Target: 50S ribosomal protein L7/L12, from a Clostridiaceae bacterium: MSRQQKAAAANRNVYVEKESAESGMEKATLLKSGDNKIHVIKVIREFLGCGLKEAKDLVDNTPSVIKENISMKDALAIKAELEGLGATVEINKV

Starting binder, a nanobody: EVQLAESGGGLVEPGGSLRLSCAASGRPISRFLVGWGRQAPGKQRELVATIVNENSFWYVDSVKGRFTISRDNAKNTVYLQMNSLKPEDTAVYYCNAFEYRGLRSSYDSWGQGTQVTVSS

Here is the predicted structure of the unmutated complex.
């Protein structure tokens, strides 16, 4: 009956919260920021939940680590979005 | 929000080829990070191939050069062309649609799977 408190959570069936056990083994590194730095900064801010200065520092000081210990899916998702803006992102195991 | 149905699996000899299809309904696959995973008997499911963008793809090392992922957005369908199949490729293959929704959540949908068996 561990799921009784979840029965009232309508709409959660289509959205999966990240599990703590899915900390991941991937590291996403911004190798080149490209020509759309303002948009790259915005995406990084949204992905990390960080301030403008922190995101701008990552974008201006490439190569820079965006985040470690993330799932392959999260790493591929941020790579997809940033490379759509002209950046170059590398994914490696930590 | 999206339902996925795989087809095209079967029994094939080593060195053979198969083409898997994944029909999506509910929402356009262009809105998702789409790909394929597989689960062999007694093993955890692993990602095999993902469309990163229209000109960029990811493949697990064991299938590079042999498998090709593609999609047809007009047909809302994802494909996996599998060439030079090996017994190690034997698994249930699953289509996947993924959308990152923020720091602590995501949307992750998998199909029911299609069996691929490579044996002599």
């Amino acid at each position: 009956m561990s799921r009784q408190q979840k029965a009232a959570a309508a709409n959660r069936n289509v959205y999966v919260e990240k599990e703590s056990a899915e900390s991941g083994m991937e590291k996403a590194t911004l190798l080149k920021s490209g020509d759309n730095k303002i948009h790259v900064i915005k995406v990084i801010r949204e992905f990390l939940g960080c301030g403008l200065k922190e995101a701008k520092d990552l974008v201006d000081n490439t190569p820079s680590v965006i985040k470690e210990n993330i799932s392959m899916k999260d790493a591929l998702a941020i790579k997809a979005e940033l490379e759509g803006l002209g950046a170059t992102v590398e994914i490696n195991k930590v | 929000e999206v339902q996925l149905a795989e087809s095209g699996g079967g029994l094939v000899e080593p060195g053979g080829s198969l083409r898997l299809s994944c029909a999506a309904s509910g929402r356009p696959i262009s809105r998702f990070l789409v790909g394929w995973g597989r689960q062999a008997p007694g093993k955890q499911r692993e990602l095999v191939a993902t469309i990163v963008n229209e000109n960029s793809f990811w493949y697990v090392d064991s299938v590079k050069g042999r498998f090709t992922i593609s999609r047809d957005n007009a047909k809302n369908t994802v494909y996996l062309q599998m060439n030079s199949l090996k017994p190690e490729d034997t698994a249930v293959y699953y289509c996947n649609a993924f959308e990152y929704r923020g720091l602590r959540s995501s949307y992750d949908s998998w199909g029911q799977g299609t069996q691929v068996t490579v044996s002599s």

Every structure and every binding effect below is computed by a model, not measured, so experiments could tell a different story.

## Mutant 1: V52E/Y107W

In the starting design, V52 sits in CDR2 against the target's K79 and A80, while Y107, late in CDR3, rests on the target's Y15. What happens if V52 becomes a glutamate and Y107 a larger aromatic, tryptophan?

Computed binding goes down sharply, and the starting design remains the best so far. The model finds no docking it can trust, so there are no new contacts to read. One plausible reason is that glutamate brings charge to a spot where valine offered a small greasy surface, but the two swaps are not separated here.

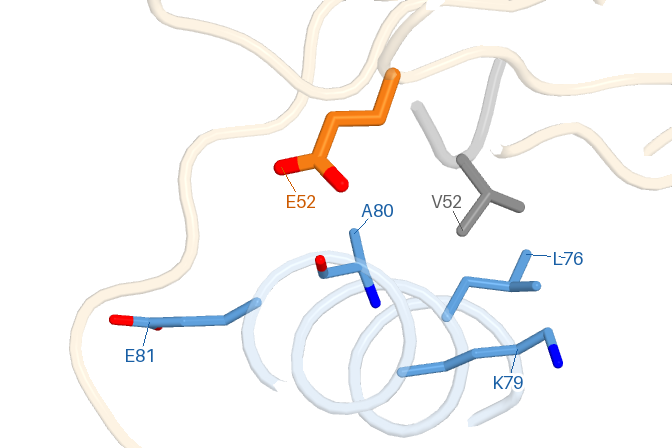
Close-up of V52E laid onto the earlier design's pose, with the old side chain in gray, the new one in orange and the target's L76, K79, A80 and E81 in blue. The close-ups each come from a single predicted structure, whose polar contacts are dashed; only those that persist from model to model count as bonds in the text.

## Mutant 2: V52F/S106G

Suppose V52 stays greasy but grows, becoming phenylalanine, while S106 in CDR3 shrinks to glycine. Valine touches the target's K79 and A80; S106 pairs its backbone with the backbone of the target's V16. Does the extra bulk help?

Computed binding goes down, so neither swap is kept. The binder shifts on the target. F52 reaches only A80, and G106 has no lasting contact. Elsewhere, the binder's S56 gains an H-bond to the target's E83, and Y100 trades F47 for A77. Phenylalanine may simply be too big for valine's place, though the glycine could share the blame.

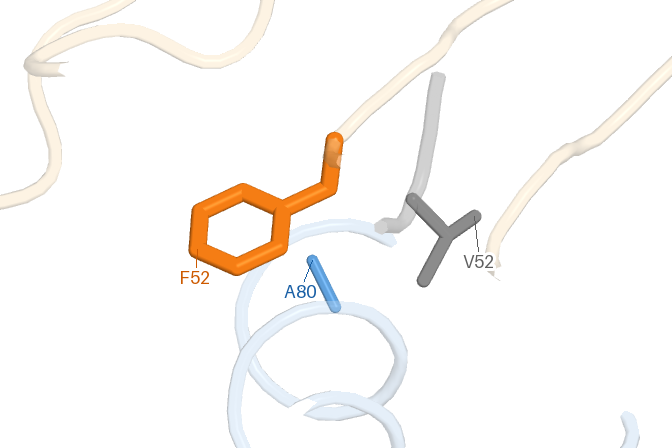
Close-up of V52F, with the old binder laid onto the new pose and the target's A80 drawn.

## Mutant 3: W58Y/S106I

W58, in CDR2, lies against the target's M72 and L76. Can a smaller aromatic, tyrosine, do the same job? And at S106, still paired by backbone with the target's V16, what does a greasy isoleucine do?

Computed binding goes up, and both swaps are carried forward in a new best design so far. Y58 keeps the contacts with M72 and L76. I106 loses the backbone H-bond and leans on the target's D74 instead. As the binder shifts, its L33 also reaches A80 and its F98 reaches L76. Added greasy contact is a likely reason, but the gain belongs to the pair.

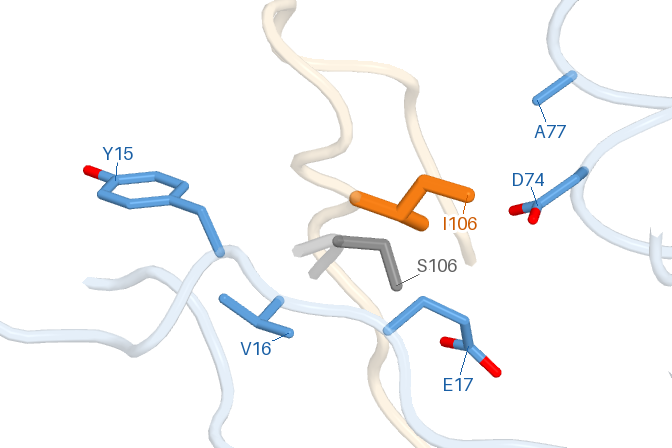
Close-up of S106I, with the target's Y15, V16, E17, D74 and A77 drawn.

## Mutant 4: F98L

In the best design so far, F98 in CDR3 packs against the target's K73, L76 and A77. Leucine is greasy too, but smaller and not aromatic. Is greasiness enough?

Computed binding goes down, and F98 stays. L98 holds on to K73 alone. The binder also shifts, costing L33 its contact with the target's A80 and N96 its H-bond to K73. Leucine probably lacks the size and flat ring to cover the same ground.

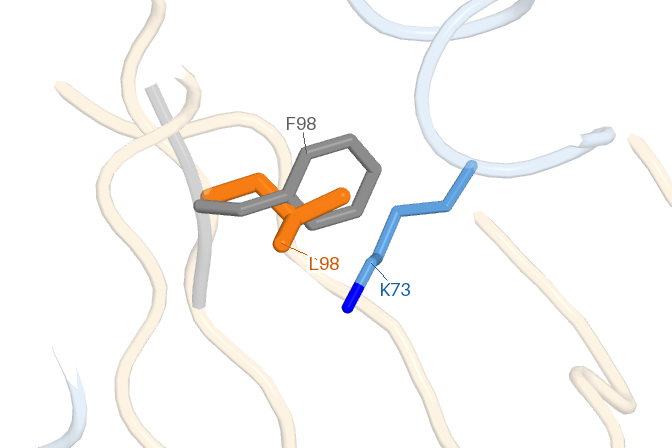
Close-up of F98L, with the old binder laid onto the new pose and the target's K73 drawn.

## Mutant 5: L103P

L103, also in CDR3, only grazes the target's E46 at this stage. Would a rigid proline there matter?

Computed binding hardly moves, and leucine is retained. P103 grazes E46 just as lightly, even though the binder shifts a little. A side chain with so little contact probably has little to lose.

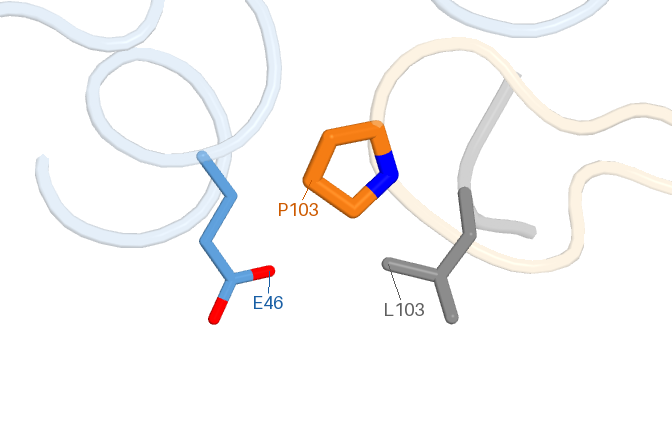
Close-up of L103P, with the target's E46 drawn.

## Mutant 6: D108H

Near the end of CDR3, D108 forms a salt bridge with the target's K73. Histidine is polar and can form H-bonds, but it has no negative charge. Can it stand in?

Computed binding goes down sharply, and D108 stays. H108 turns to the target's Y15, packing on it and H-bonding through both side chain and backbone. New contacts appear around it: R104 with E19, the backbone of I106 with that of E17, and W110 with Y15. But D108's link to K73 is gone, as are N96's H-bond to K73 and L33's contact with A77. The likely cost is leaving the positively charged K73 without its polar partners.

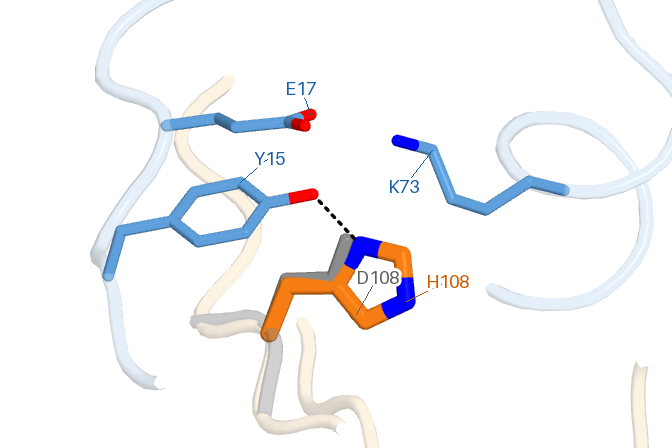
Close-up of D108H, with the old binder laid onto the new pose and the target's Y15, E17 and K73 drawn.

## Mutant 7: S105M

S105, in CDR3, just brushes the target's V16. What does a long, flexible, greasy methionine add?

Computed binding goes up, and because this swap is alone, the gain is its own. S105M joins W58Y and S106I in the new best design so far. M105 itself makes only light contact, with V16 and K73. The larger changes come as the binder shifts: S56 H-bonds to the target's E83, and Y100 packs on K73 and H-bonds to the backbone of D74. L33 gives up L76 and A80, and F98 gives up A77. The benefit may therefore be mostly indirect.

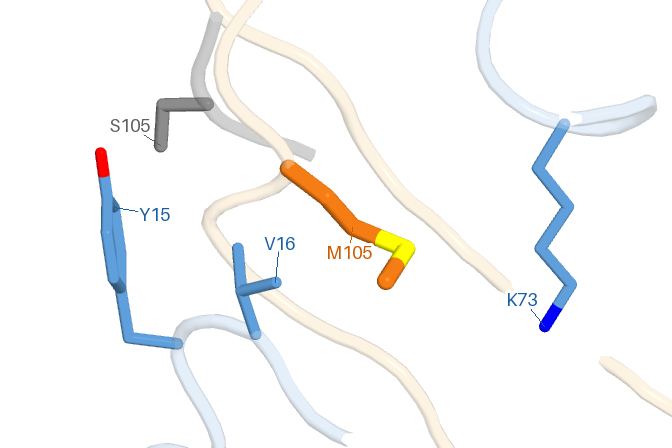
Close-up of S105M, with the target's Y15, V16 and K73 drawn.

## Mutant 8: Y58R/L103M

Y58 rests on the target's M72 and L76, and L103 now packs on F47, K67 and I78. Can a long charged arginine replace the tyrosine while methionine replaces the leucine?

Computed binding goes down, and both swaps are dropped. R58 still lies along M72 and L76, but M103 keeps only F47, and the binder's L47 loses M72. The thinner greasy contact is a likely reason; which swap costs more is unclear.

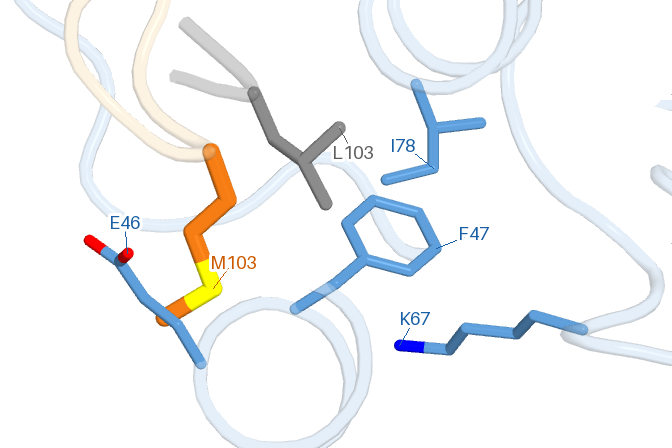
Close-up of L103M, with the target's E46, F47, K67 and I78 drawn.

## Mutant 9: I106P

I106, brought in earlier, now has only slight contact with the target's N13 and Y15. Is it as replaceable as L103 was when proline was tried there?

No: computed binding goes down sharply, and I106 stays. P106 has no lasting contact, and the binder shifts. L33 gains L76 and A80, and N53 gains an H-bond to E83, yet Y100 loses its packing on K73 and its H-bonds to D74. Rigid proline may disturb the loop that positions Y100.

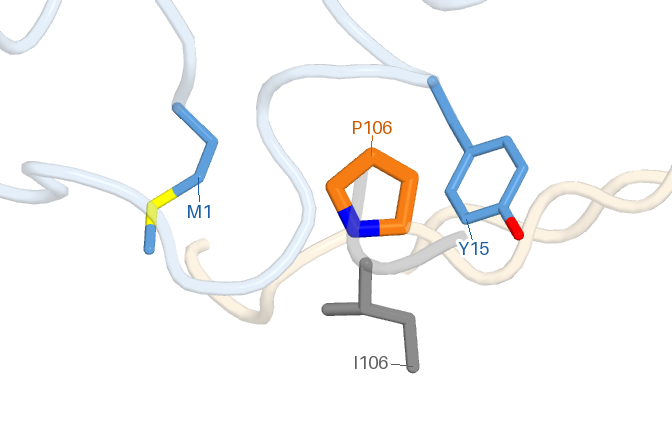
Close-up of I106P, with the target's M1 and Y15 drawn.

## Mutant 10: L33I/T50S

These are two gentle swaps. L33, in CDR1, touches the target's A77, and T50, in CDR2, touches L76. Does either position notice a change this small?

Computed binding goes down, and both original residues stay. I33 moves its contact from A77 to A80, while S50 still meets L76. Isoleucine's different shape or serine's smaller size could be responsible, and the pair cannot say which.

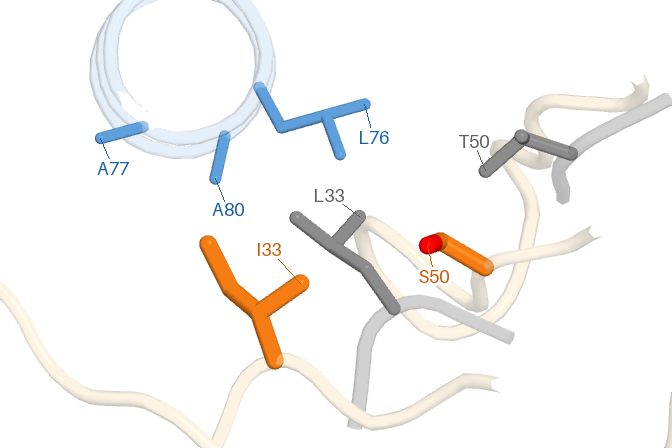
Close-up of L33I and T50S, with the target's L76, A77 and A80 drawn.

## Mutant 11: S56N

S56, in CDR2, H-bonds to the target's E83. Asparagine can H-bond as well, with a slightly longer side chain. Is it an even trade?

Computed binding goes down, and serine stays. N56 still H-bonds to E83, so the listed contacts do not explain the loss. Asparagine's extra size may be awkward here, but that is only a guess.

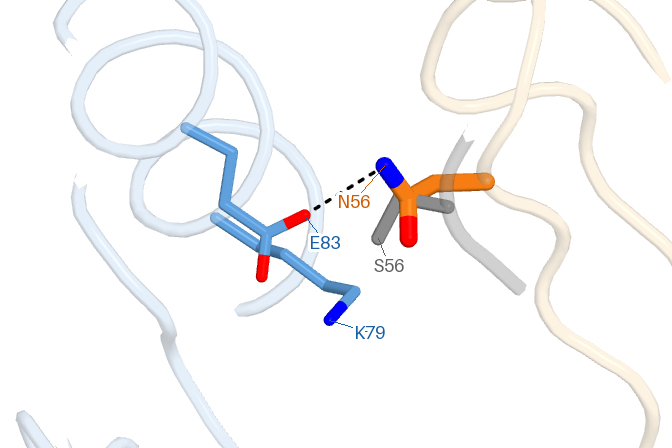
Close-up of S56N, with the target's K79 and E83 drawn.

## Mutant 12: Y100W/L103M

Y100 packs on the target's K73, D74 and A77, and its side chain H-bonds to both the backbone and the side chain of D74. L103 packs on F47, K67 and I78. Will a bigger ring at 100, with methionine at 103, hold on better?

Computed binding goes down sharply, and neither swap is kept. W100 packs on F47 and A77 but has no H-bond to D74. M103 touches E46 and F47. New contacts from L33 to A80, N53 to E83 and M105 to K73 do not make up the difference. Tryptophan lacks tyrosine's hydroxyl, which may be why D74 is lost.

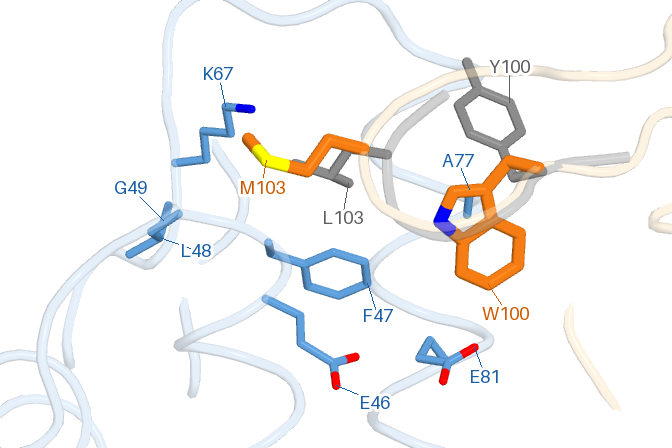
Close-up of Y100W and L103M, with the target's E46, F47, L48, G49, K67, A77 and E81 drawn.

## Mutant 13: Y100N/L103I

Now try the reverse at Y100: keep a polar group but give up the ring, using asparagine. At the same time L103 becomes isoleucine. Is an H-bond to the target's D74 enough?

Computed binding goes down, and the best design so far is unchanged. N100 does H-bond to D74 and touches A77, but it loses K73. I103 keeps F47 and turns to E19 and S20, away from K67 and I78. L33 gains L76 and A80. The small asparagine probably cannot replace tyrosine's broad ring, though L103I may contribute.

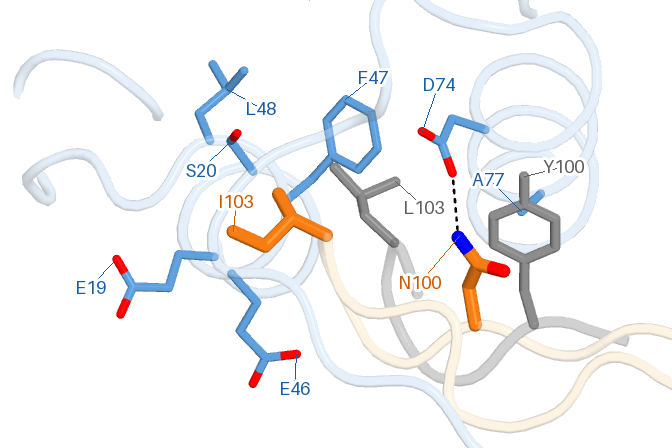
Close-up of L103I and Y100N, with the target's E19, S20, E46, F47, L48, D74 and A77 drawn.

## Mutant 14: N96Y/F98Y

N96 H-bonds to the target's K73, and F98 packs on K73 and L76. What if both CDR3 positions become tyrosine?

Computed binding goes down sharply, and both swaps are dropped. Y96 makes no lasting contact, and Y98 keeps K73 but not L76. The binder shifts: L33 gains L76, Y100 loses part of its hold on D74, and L103 loses K67. Tyrosine may be too bulky to replace N96, but F98Y could matter too.

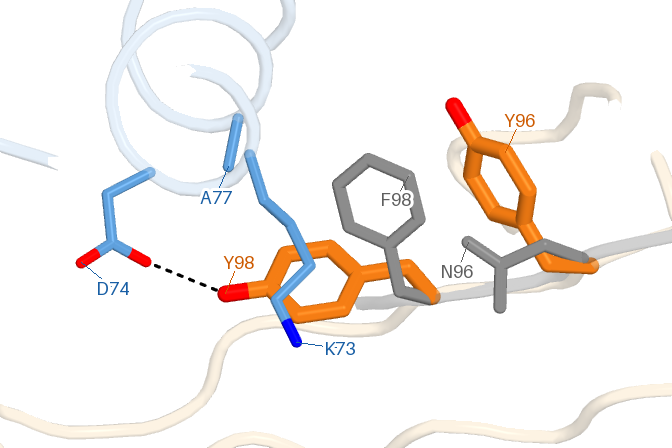
Close-up of F98Y and N96Y, with the old binder laid onto the new pose and the target's K73, D74 and A77 drawn.

## Mutant 15: V52N

V52 still sits on the target's K79 and A80. Asparagine is polar but uncharged, and this time it comes alone. Does the position accept it?

Computed binding goes down sharply, and valine stays. N52 finds no lasting contact. The binder shifts, L33 loses A77, S56 loses its H-bond to E83, and Y100 no longer packs on D74; L103 gains E46. Polarity itself seems a poor match for this spot.

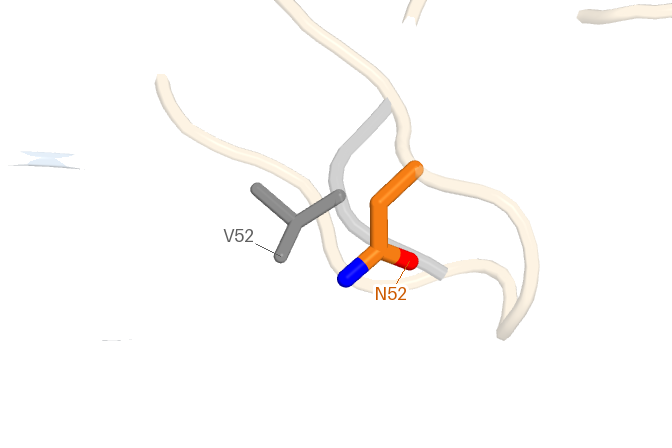
Close-up of V52N, with the old binder laid onto the new pose and no target residue close enough to be drawn.

## Mutant 16: V52E/Y58I

Glutamate returns at V52, beside the target's positively charged K79, and Y58, which covers M72 and L76, becomes isoleucine. Could the changed surroundings make room for the charge?

Computed binding goes down sharply, and nothing is carried forward. Again the model settles on no reliable docking, so the contacts cannot be compared. Losing valine's greasy surface is a likely factor, with Y58I as a possible second.

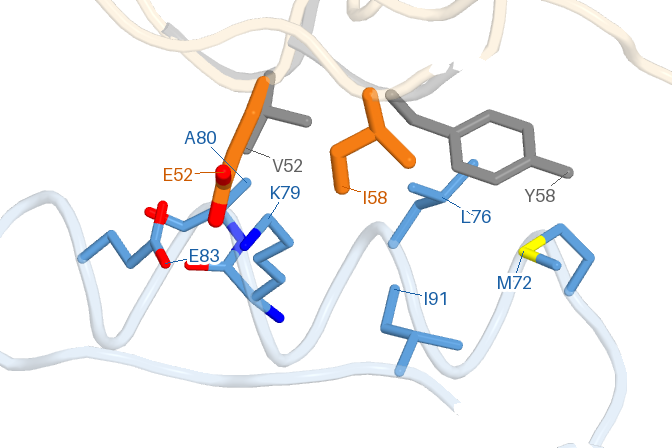
Close-up of V52E and Y58I laid onto the earlier design's pose, with the target's M72, L76, K79, A80, E83 and I91 drawn.

## Mutant 17: S56D/Y100W

S56 H-bonds to the target's E83, and Y100 holds K73, D74 and A77. Is aspartate, with K79 also nearby, a better neighbor than serine when tryptophan sits at 100?

Computed binding goes down sharply, and both swaps are dropped. D56 does form a salt bridge with K79, but it also sits near E83, another negative charge. W100 packs on D74 and A77 without the H-bonds. L103 gains E46 and loses K67 and I78. Repulsion at E83 and the missing hydroxyl are both plausible causes.

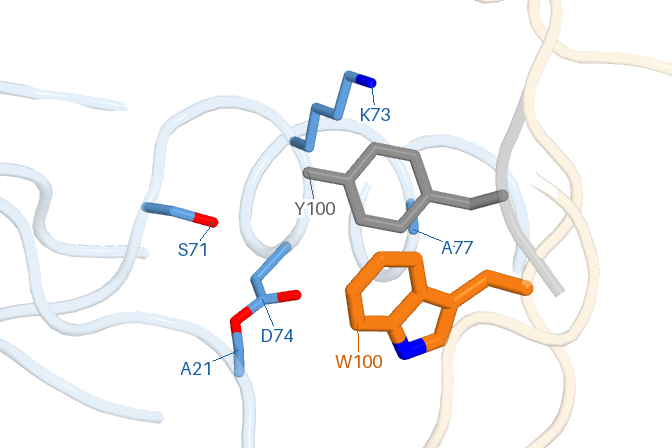
Close-up of Y100W, with the target's A21, S71, K73, D74 and A77 drawn.

## Mutant 18: D108N

D108 keeps its salt bridge with the target's K73. Histidine failed to replace it, but asparagine is closer in size and shape. Is the charge itself essential?

Apparently not: computed binding stays about level, and D108 is retained. N108 H-bonds to both K73 and E19, and M105 gains contact with E17. Keeping a polar link to K73 may be what matters.

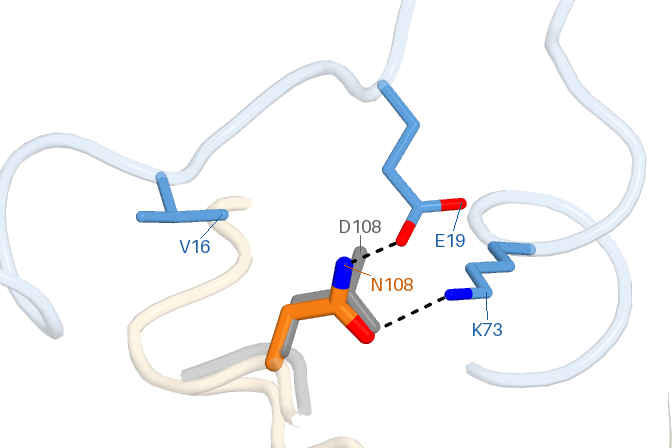
Close-up of D108N, with the target's V16, E19 and K73 drawn.

## Mutant 19: V52D

Aspartate is shorter than glutamate and closer to valine in size. Placed alone at V52, over the target's K79 and A80, can it succeed where the longer acid did not?

Computed binding goes down sharply, and valine stays. Once more there is no trustworthy docking to inspect. The size is similar, so the likely problem is swapping a greasy side chain for a charged one.

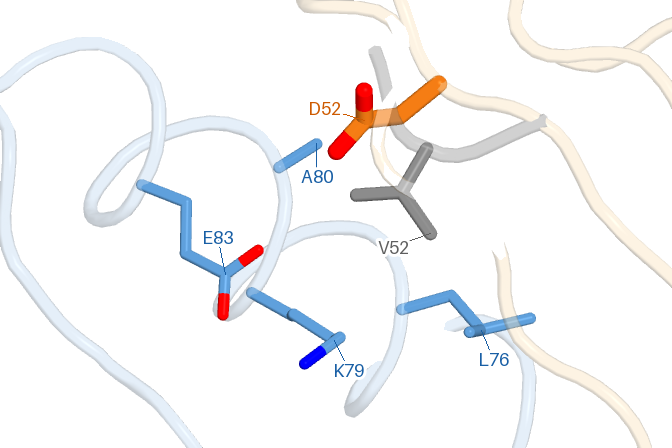
Close-up of V52D laid onto the earlier design's pose, with the target's L76, K79, A80 and E83 drawn.

## The overall best

The best design overall is the one reached with S105M. It carries W58Y, S106I and S105M, and its computed binding is far above that of the starting design.

Final binder: EVQLAESGGGLVEPGGSLRLSCAASGRPISRFLVGWGRQAPGKQRELVATIVNENSFYYVDSVKGRFTISRDNAKNTVYLQMNSLKPEDTAVYYCNAFEYRGLRMIYDSWGQGTQVTVSS

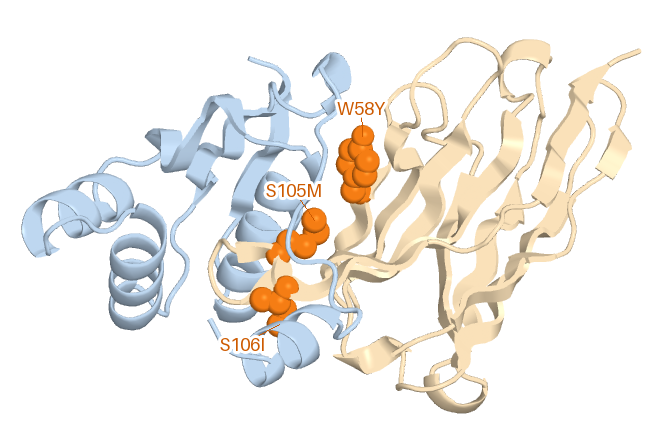
The whole final complex, with the target in pale blue, the binder in pale orange and the side chains that differ from the start as orange spheres.

## What this target wants from a binder

The predictions favor a greasy patch ringed by polar contacts. On the target, the patch runs over M72, L76, A77 and A80, with F47 and I78 nearby; K73, D74 and E83 supply the polar partners.

V52 is the clearest lesson. It wants a small greasy side chain: asparagine and aspartate each fail alone, glutamate fails in both pairs, and phenylalanine does no better in its pair. F98 favors its full aromatic ring, since leucine alone is worse; tyrosine was tried only alongside N96Y. Y100 appears to need both ring and hydroxyl, because tryptophan and asparagine each lose part of its hold, though always with a second swap present.

At D108, a side chain with a polar link to the target's K73 is favored: aspartate and asparagine serve about equally, and histidine does not. S56 favors a small polar residue facing E83, and an acid there risks repulsion. Tyrosine suits position 58, and leucine suits 33 and 103, but the evidence comes mostly from paired swaps.

In CDR3, methionine at 105 helps by itself, and isoleucine at 106 is far better than proline. Both touch the target only lightly, a reminder that a residue can matter through the loop it supports. Above all, the predictions advise against putting polar or charged groups at V52, or giving up the contacts that CDR3 makes with K73 and D74.